# Reading a nanobody interface with a TlpA family protein

An arginine on a β-strand is the landmark of this site on the target, a TlpA disulfide reductase family protein from Mycobacteriales. The binder is a nanobody. All structures, and all gains, losses and ties described here, come from computation rather than experiment.

Target sequence: MPTLSGVMARCLGSSQPVDVGAAVAGAPTLLNLWASWCAPCREEMPVLDAYTDTPGAVRVIGVDVRDRPSSAAALVRDLNIGYPSFTDADAVAGALRAPQLLPLSYLVDTDGSVRRLPMQVLRDVDEVTETVAAALGERQRP

Starting nanobody: QVQLVESGGGLVQVGGSLRLSCVVSGSVSGVFFMGWYRQAPGKRREMVADIFFFGTTSYAGSVKGRFTISRDNAKKTSYLQMNNVKPEDTGVYYCRLLSSKDYWGQGTQVTVSS

In silico complex, binder last:
Amino acid sequence: MPTLSGVMARCLGSSQPVDVGAAVAGAPTLLNLWASWCAPCREEMPVLDAYTDTPGAVRVIGVDVRDRPSSAAALVRDLNIGYPSFTDADAVAGALRAPQLLPLSYLVDTDGSVRRLPMQVLRDVDEVTETVAAALGERQRP
Amino acid sequence: QVQLVESGGGLVQVGGSLRLSCVVSGSVSGVFFMGWYRQAPGKRREMVADIFFFGTTSYAGSVKGRFTISRDNAKKTSYLQMNNVKPEDTGVYYCRLLSSKDYWGQGTQVTVSS
């Protein structure tokens, strides 16, 4: 099974690559694919940021794709996003076999199983919570 | 050479509090997150809390609201404040630091007694 293990990406603010599989291990993780030029992504990211403060929120990591790292960093600063993102991370999208649409969100469970969430822009924290809970409730158990 | 050394484990009463510390020795650049993980006897190691480089935190649902992760970058230390502990919190608590390499401490035992 292709996995995120061995897929390397740099995070915004760091020159050091990180193994993405290691980053998502140990807990359910929401991977959000985005780009600074993507208007719906810019609407969704503050919602995901607020979600990270809710009880029961899963770990959130952004995946900046088809973008310039400087533009991505500027957007994260402008939106005051607190959760981390991988930058220049097309390799992650490739490993996920992601379609060329943005935004996309994937739930990676502790066993490495991956689910793409519905391809709708997540509009508020309750929607994120319900969508993540539904994906976990399908009981794809590790 | 990088080492993570946990301290602060021990026996704690149900409903009590305990603070774990993890000191990083050596130089590490490009830290993605530091975290605390735990393993109960016969169970898999599970995430308790992560703190990302810029301060955002993530918690296991079972501990959110009771435990708080923090860190002091100047001291190269992360902390796990454990409040209102329950018997299911018993286990070995490991400090983790993820950068270009995945570093783990040797663990510190926490035992919750009634």

Numbering runs sequentially along each chain, not by an antibody scheme. The landmark arginine, target R59, forms a salt bridge with binder D50 and a hydrogen bond with binder Y37. Every mutation is in the binder, and each mutant is made from and compared with the template, the best design so far.

1. What does F32Y, in CDR1, do? It is expected to hurt badly. Binder F32 nestles among target C11, V18, A23, I61, P84 and F86, and the mutant cannot be placed reliably. This nonpolar pocket probably offers neither room nor a partner for the added hydroxyl.

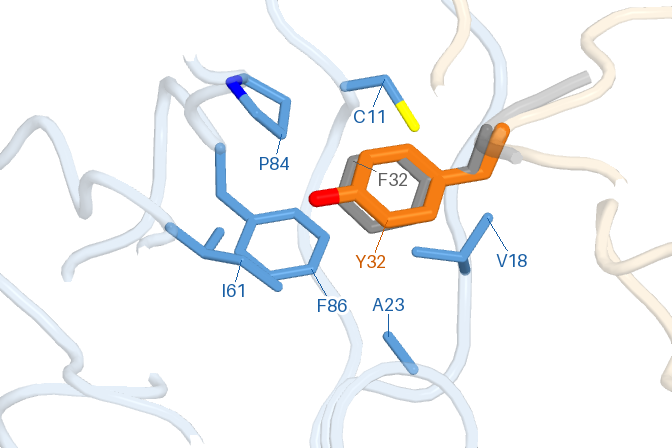
F32Y beside target V18, P84 and F86, with the old side chain gray, the new one orange and target residues blue. Only one of the repeated predictions is pictured each time, with dashes for its possible hydrogen bonds; a bond that most other predictions lack is treated as absent in the text.

2. How does S99G, in CDR3, fare? It ranks about level, so the template stays. The serine only grazes target P17 and V18, and glycine makes no lasting contact. Binder T56 also stops leaning on target G82, at no evident cost.

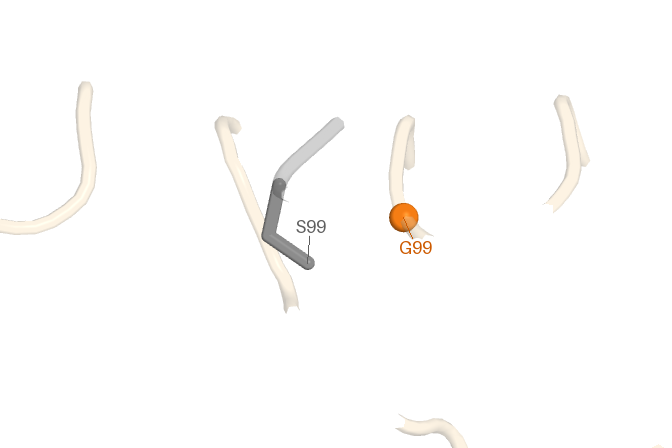
S99G, with no target residue near enough to draw.

3. What follows from G30T+F32Y+F52Y+L98V, spanning all three CDRs? A large predicted loss follows, with no dependable binding geometry. In the template, binder G30 skims target S14 and Q16, binder F52 rests against target R59 and P84, and binder L98 covers target V18, A22 and A23. F32Y fares very poorly alone and could be explanation enough.

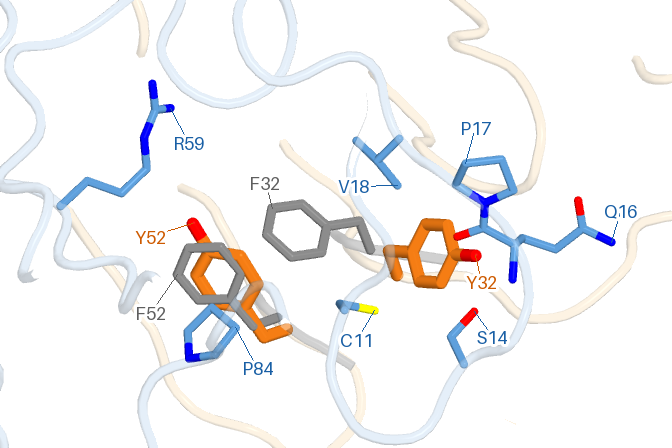
F32Y and F52Y overlaid on the template's pose, near target V18, R59 and P84.

4. Where does F32L+D50N+S58K+Y59W rank? It ranks worse, and its position on the target is uncertain. Leucine removes the ring from the pocket, asparagine cannot form the salt bridge to target R59, and lysine brings positive charge near that arginine. Binder Y59 merely brushes target A57. No single cause is isolated.

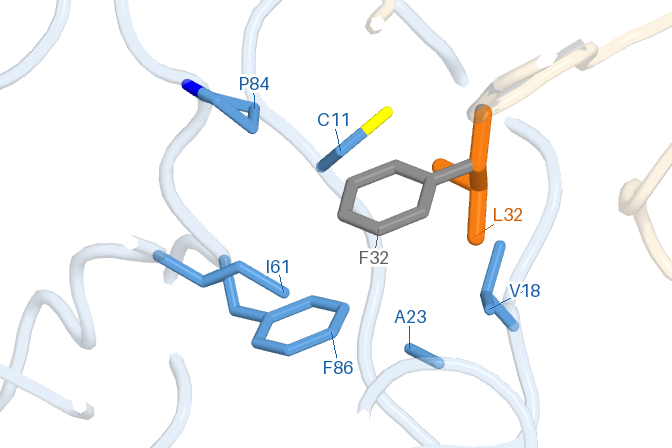
F32L overlaid on the template's pose, among target C11, V18 and F86.

5. What is the effect of S58F, in CDR2? It is expected to enhance affinity greatly, and the mutant becomes the template. Serine touches only target R59, whereas phenylalanine lies across target T52, V58, R59 and V60. The ring probably buries surface that a small polar side chain leaves uncovered.

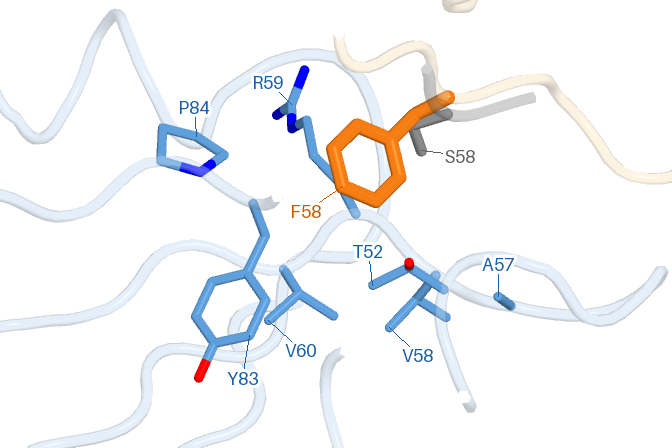
S58F with target T52, V58, R59 and V60.

6. How does F32L+F33D+F54L+F58P compare? It ranks far worse and has no trustworthy pose. Binder F33 only skirts target A23 and R59, and binder F54 target L12 and G13. The likelier costs are the loss of the well-seated rings at binder positions 32 and 58, though the four effects cannot be separated.

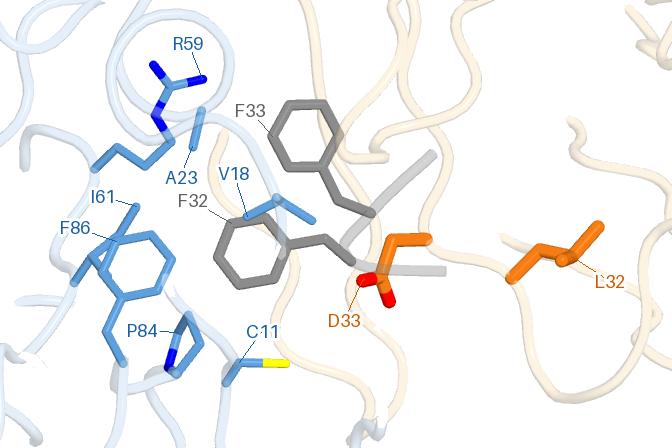
F32L and F33D overlaid on the template's pose, near target A23, R59 and F86.

7. What comes of T56H, in CDR2? It gives a predicted gain and is carried forward. Threonine's hydrogen bond to the backbone of target G82 gives way to a ring resting against target G82 and Y83. Binder F58 also reaches target P84, while binder F32 loses target I61. Broader contact with this loop may outweigh the lost bond.

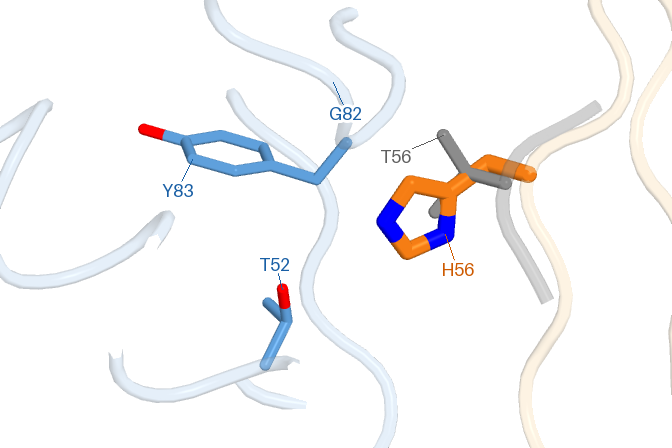
T56H with target T52, G82 and Y83.

8. What about G30N+F33L+F53S+H56K? This mutant ranks better and becomes the template. Binder N30 hydrogen-bonds to target S14 and lies against Q16, both of which glycine hardly reaches. Binder K56 gives up target Y83 but keeps G82, adding a hydrogen bond to target T52 and a salt bridge with D53. Binder positions 33 and 53 go from marginal contact to none that persists. Elsewhere, binder L98 gains contact with target V18, while binder Y37 and F58 lose target G26 and P84, respectively. The new polar bonds are plausible contributors, but no mutation earns the credit alone.

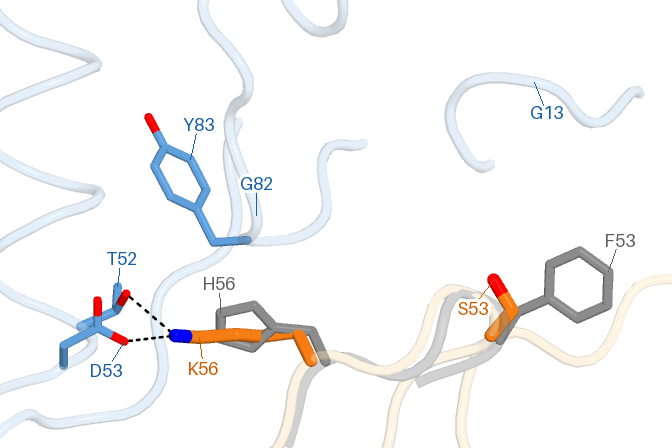
H56K and F53S with target G13, T52, D53 and G82.

9. Does F52G+K56N+F58A+S99N help or hurt? It is expected to hurt severely, and no convincing complex emerges. It strips away both rings that flank target R59, along with the charge that pairs with target D53. These losses probably matter more than the change at peripheral binder position 99.

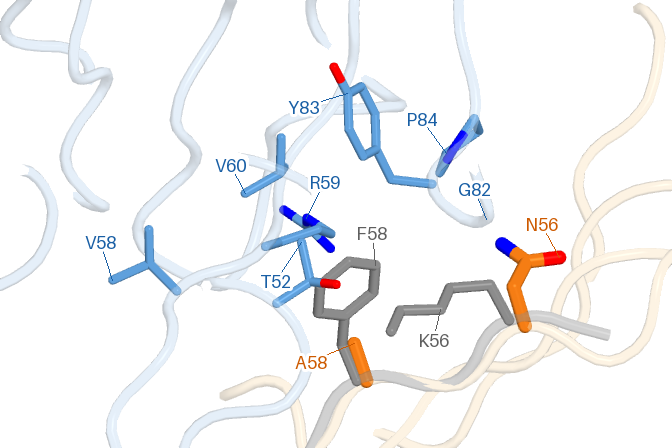
K56N and F58A overlaid on the template's pose, near target T52, R59 and G82.

10. What does L98E, in CDR3, do? It is expected to reduce affinity sharply. Leucine covers target V18, A22 and A23, and the glutamate mutant finds no reliable fit. Burying a carboxylate against these nonpolar residues would cost it its water without supplying a partner.

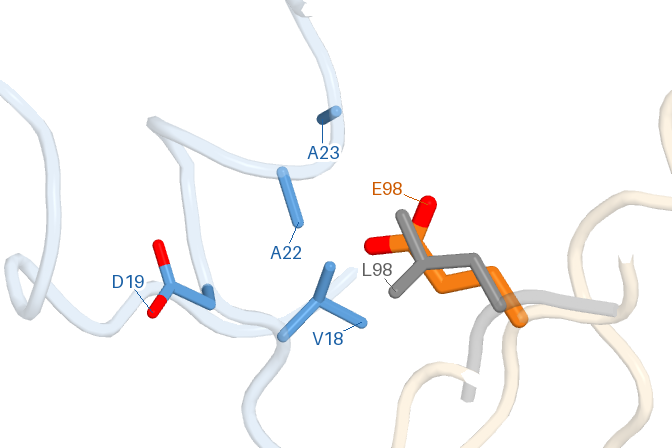
L98E overlaid on the template's pose, near target V18, D19, A22 and A23.

11. How does N30T+F32Q+F54Y+L98Q turn out? The predicted loss is large and the binding mode unresolved. Polar glutamines replace both hydrophobic residues around target V18 and A23, a likely cause. The mutant also changes the partner of target S14 and adds a hydroxyl to binder F54, which in this template sits against target G82, Y83 and P84.

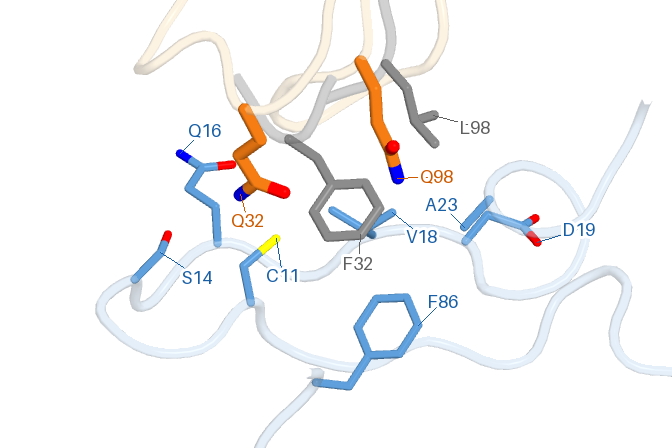
F32Q and L98Q overlaid on the template's pose, near target V18, A23 and F86.

12. Where does F58S, in CDR2, rank? It ranks far worse. Contact with target T52, V58, R59 and V60 shrinks to a glancing touch on R59, and binder K64 loses a hydrogen bond to the backbone of target P55. The ring evidently still matters after the changes at binder position 56.

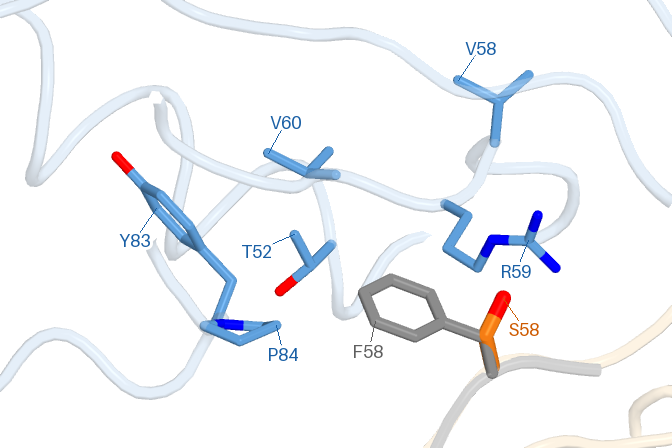
F58S with target T52, V58, R59 and V60.

13. What results from D50E+F52I+R96Y+S99Q? Affinity is expected to fall steeply, and the mutant cannot be positioned with confidence. Glutamate lengthens the partner of target R59, isoleucine removes a ring beside it, and tyrosine replaces binder R96, which hydrogen-bonds to the backbone of target A22. Any of these could contribute.

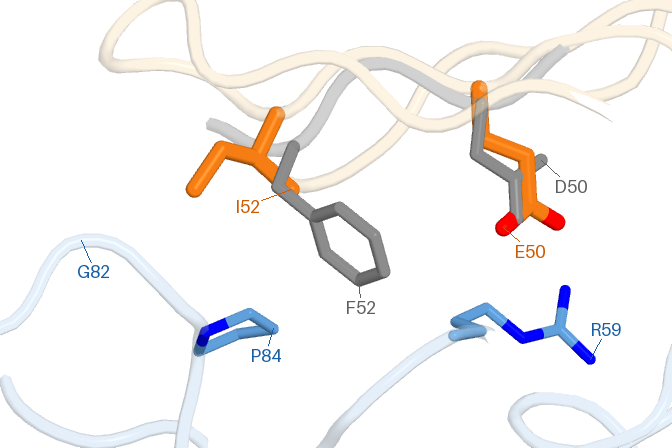
F52I and D50E overlaid on the template's pose, near target R59, G82 and P84.

14. And R96Y alone, in CDR3? It too is a large predicted loss, without a dependable pose. Binder R96 lies close to the like charge of target R59, but any relief from that repulsion does not pay off. Its hydrogen bond to the A22 backbone may matter more, or the rigid ring may not fit.

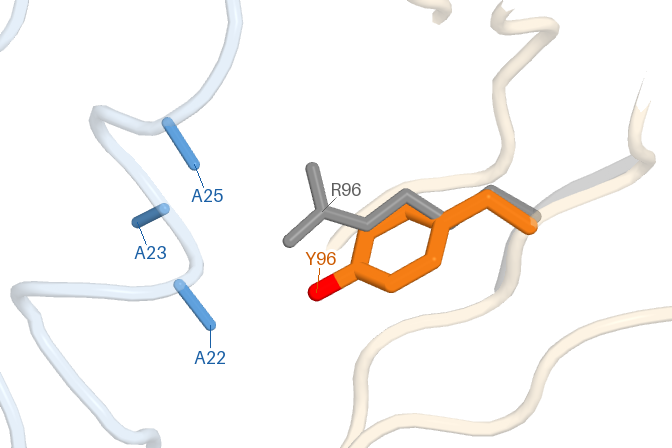
R96Y with target A22, A23 and A25.

15. What happens with F52Y alone, in CDR2? It ranks far worse. The tyrosine still meets target P84 but no longer lies against target R59. The hydroxyl may push the ring out of its favored position beside the arginine.

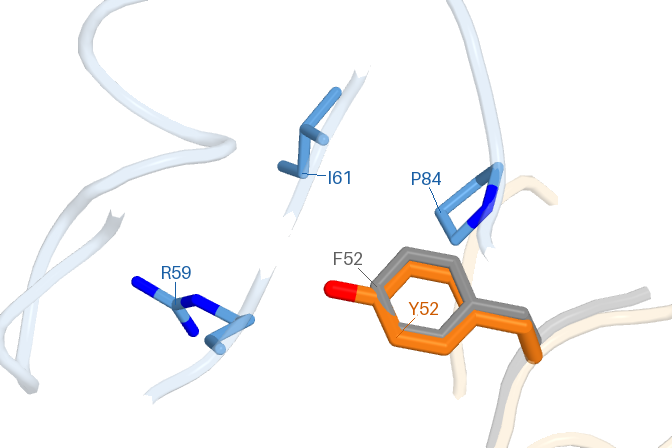
F52Y with target R59, I61 and P84.

16. How does L98K, in CDR3, fare? It is expected to hurt greatly, and no reliable complex forms in the model. Lysine replaces the leucine covering target V18, A22 and A23. Since both charges fare poorly here, the patch appears to need a nonpolar partner.

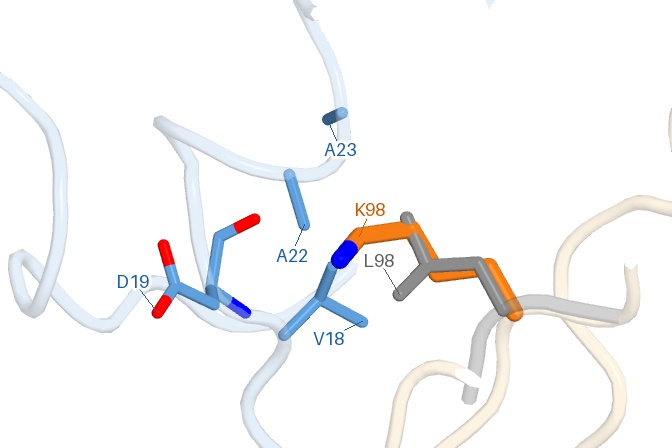
L98K overlaid on the template's pose, near target V18, D19, A22 and A23.

The best design overall is mutant 8, which carries G30N+F33L+F53S+T56K+S58F relative to the start. It ranks far better than the starting nanobody, and its interface is predicted with confidence.

Final nanobody: QVQLVESGGGLVQVGGSLRLSCVVSGSVSNVFLMGWYRQAPGKRREMVADIFSFGKTFYAGSVKGRFTISRDNAKKTSYLQMNNVKPEDTGVYYCRLLSSKDYWGQGTQVTVSS

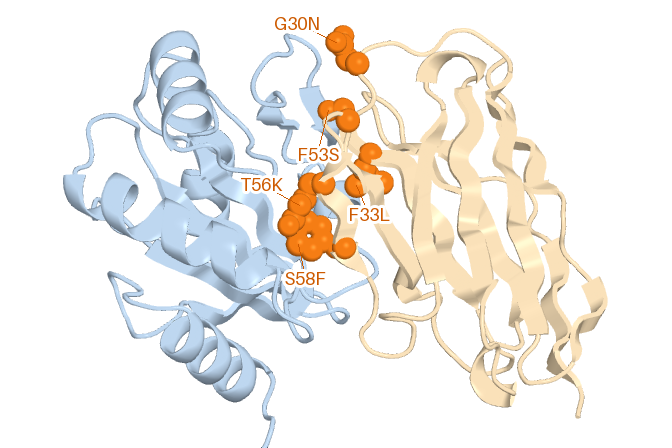
The final complex, with the target pale blue, the binder pale orange and side chains that differ from the start as orange spheres.

The predictions favor a binder that surrounds target R59 and covers the nonpolar surface nearby. Binder F58 spans target T52 and the V58 to V60 strand, and binder F52 lies against target R59 and P84. Binder F32 fills the pocket lined by target C11, V18, A23, P84 and F86, with binder L98 covering the adjoining patch at target A22. Binder R96 supplies a hydrogen bond to the A22 backbone.

The best design also keeps binder D50 and Y37 bonded to target R59, and pairs binder K56 with target D53 and binder N30 with target S14, though none of these is tested singly. Binder position 99 tolerates glycine. The changes the predictions disfavor most clearly are tyrosine at binder position 32, 52 or 96, either charge at 98, and shrinking the ring at 58 to serine.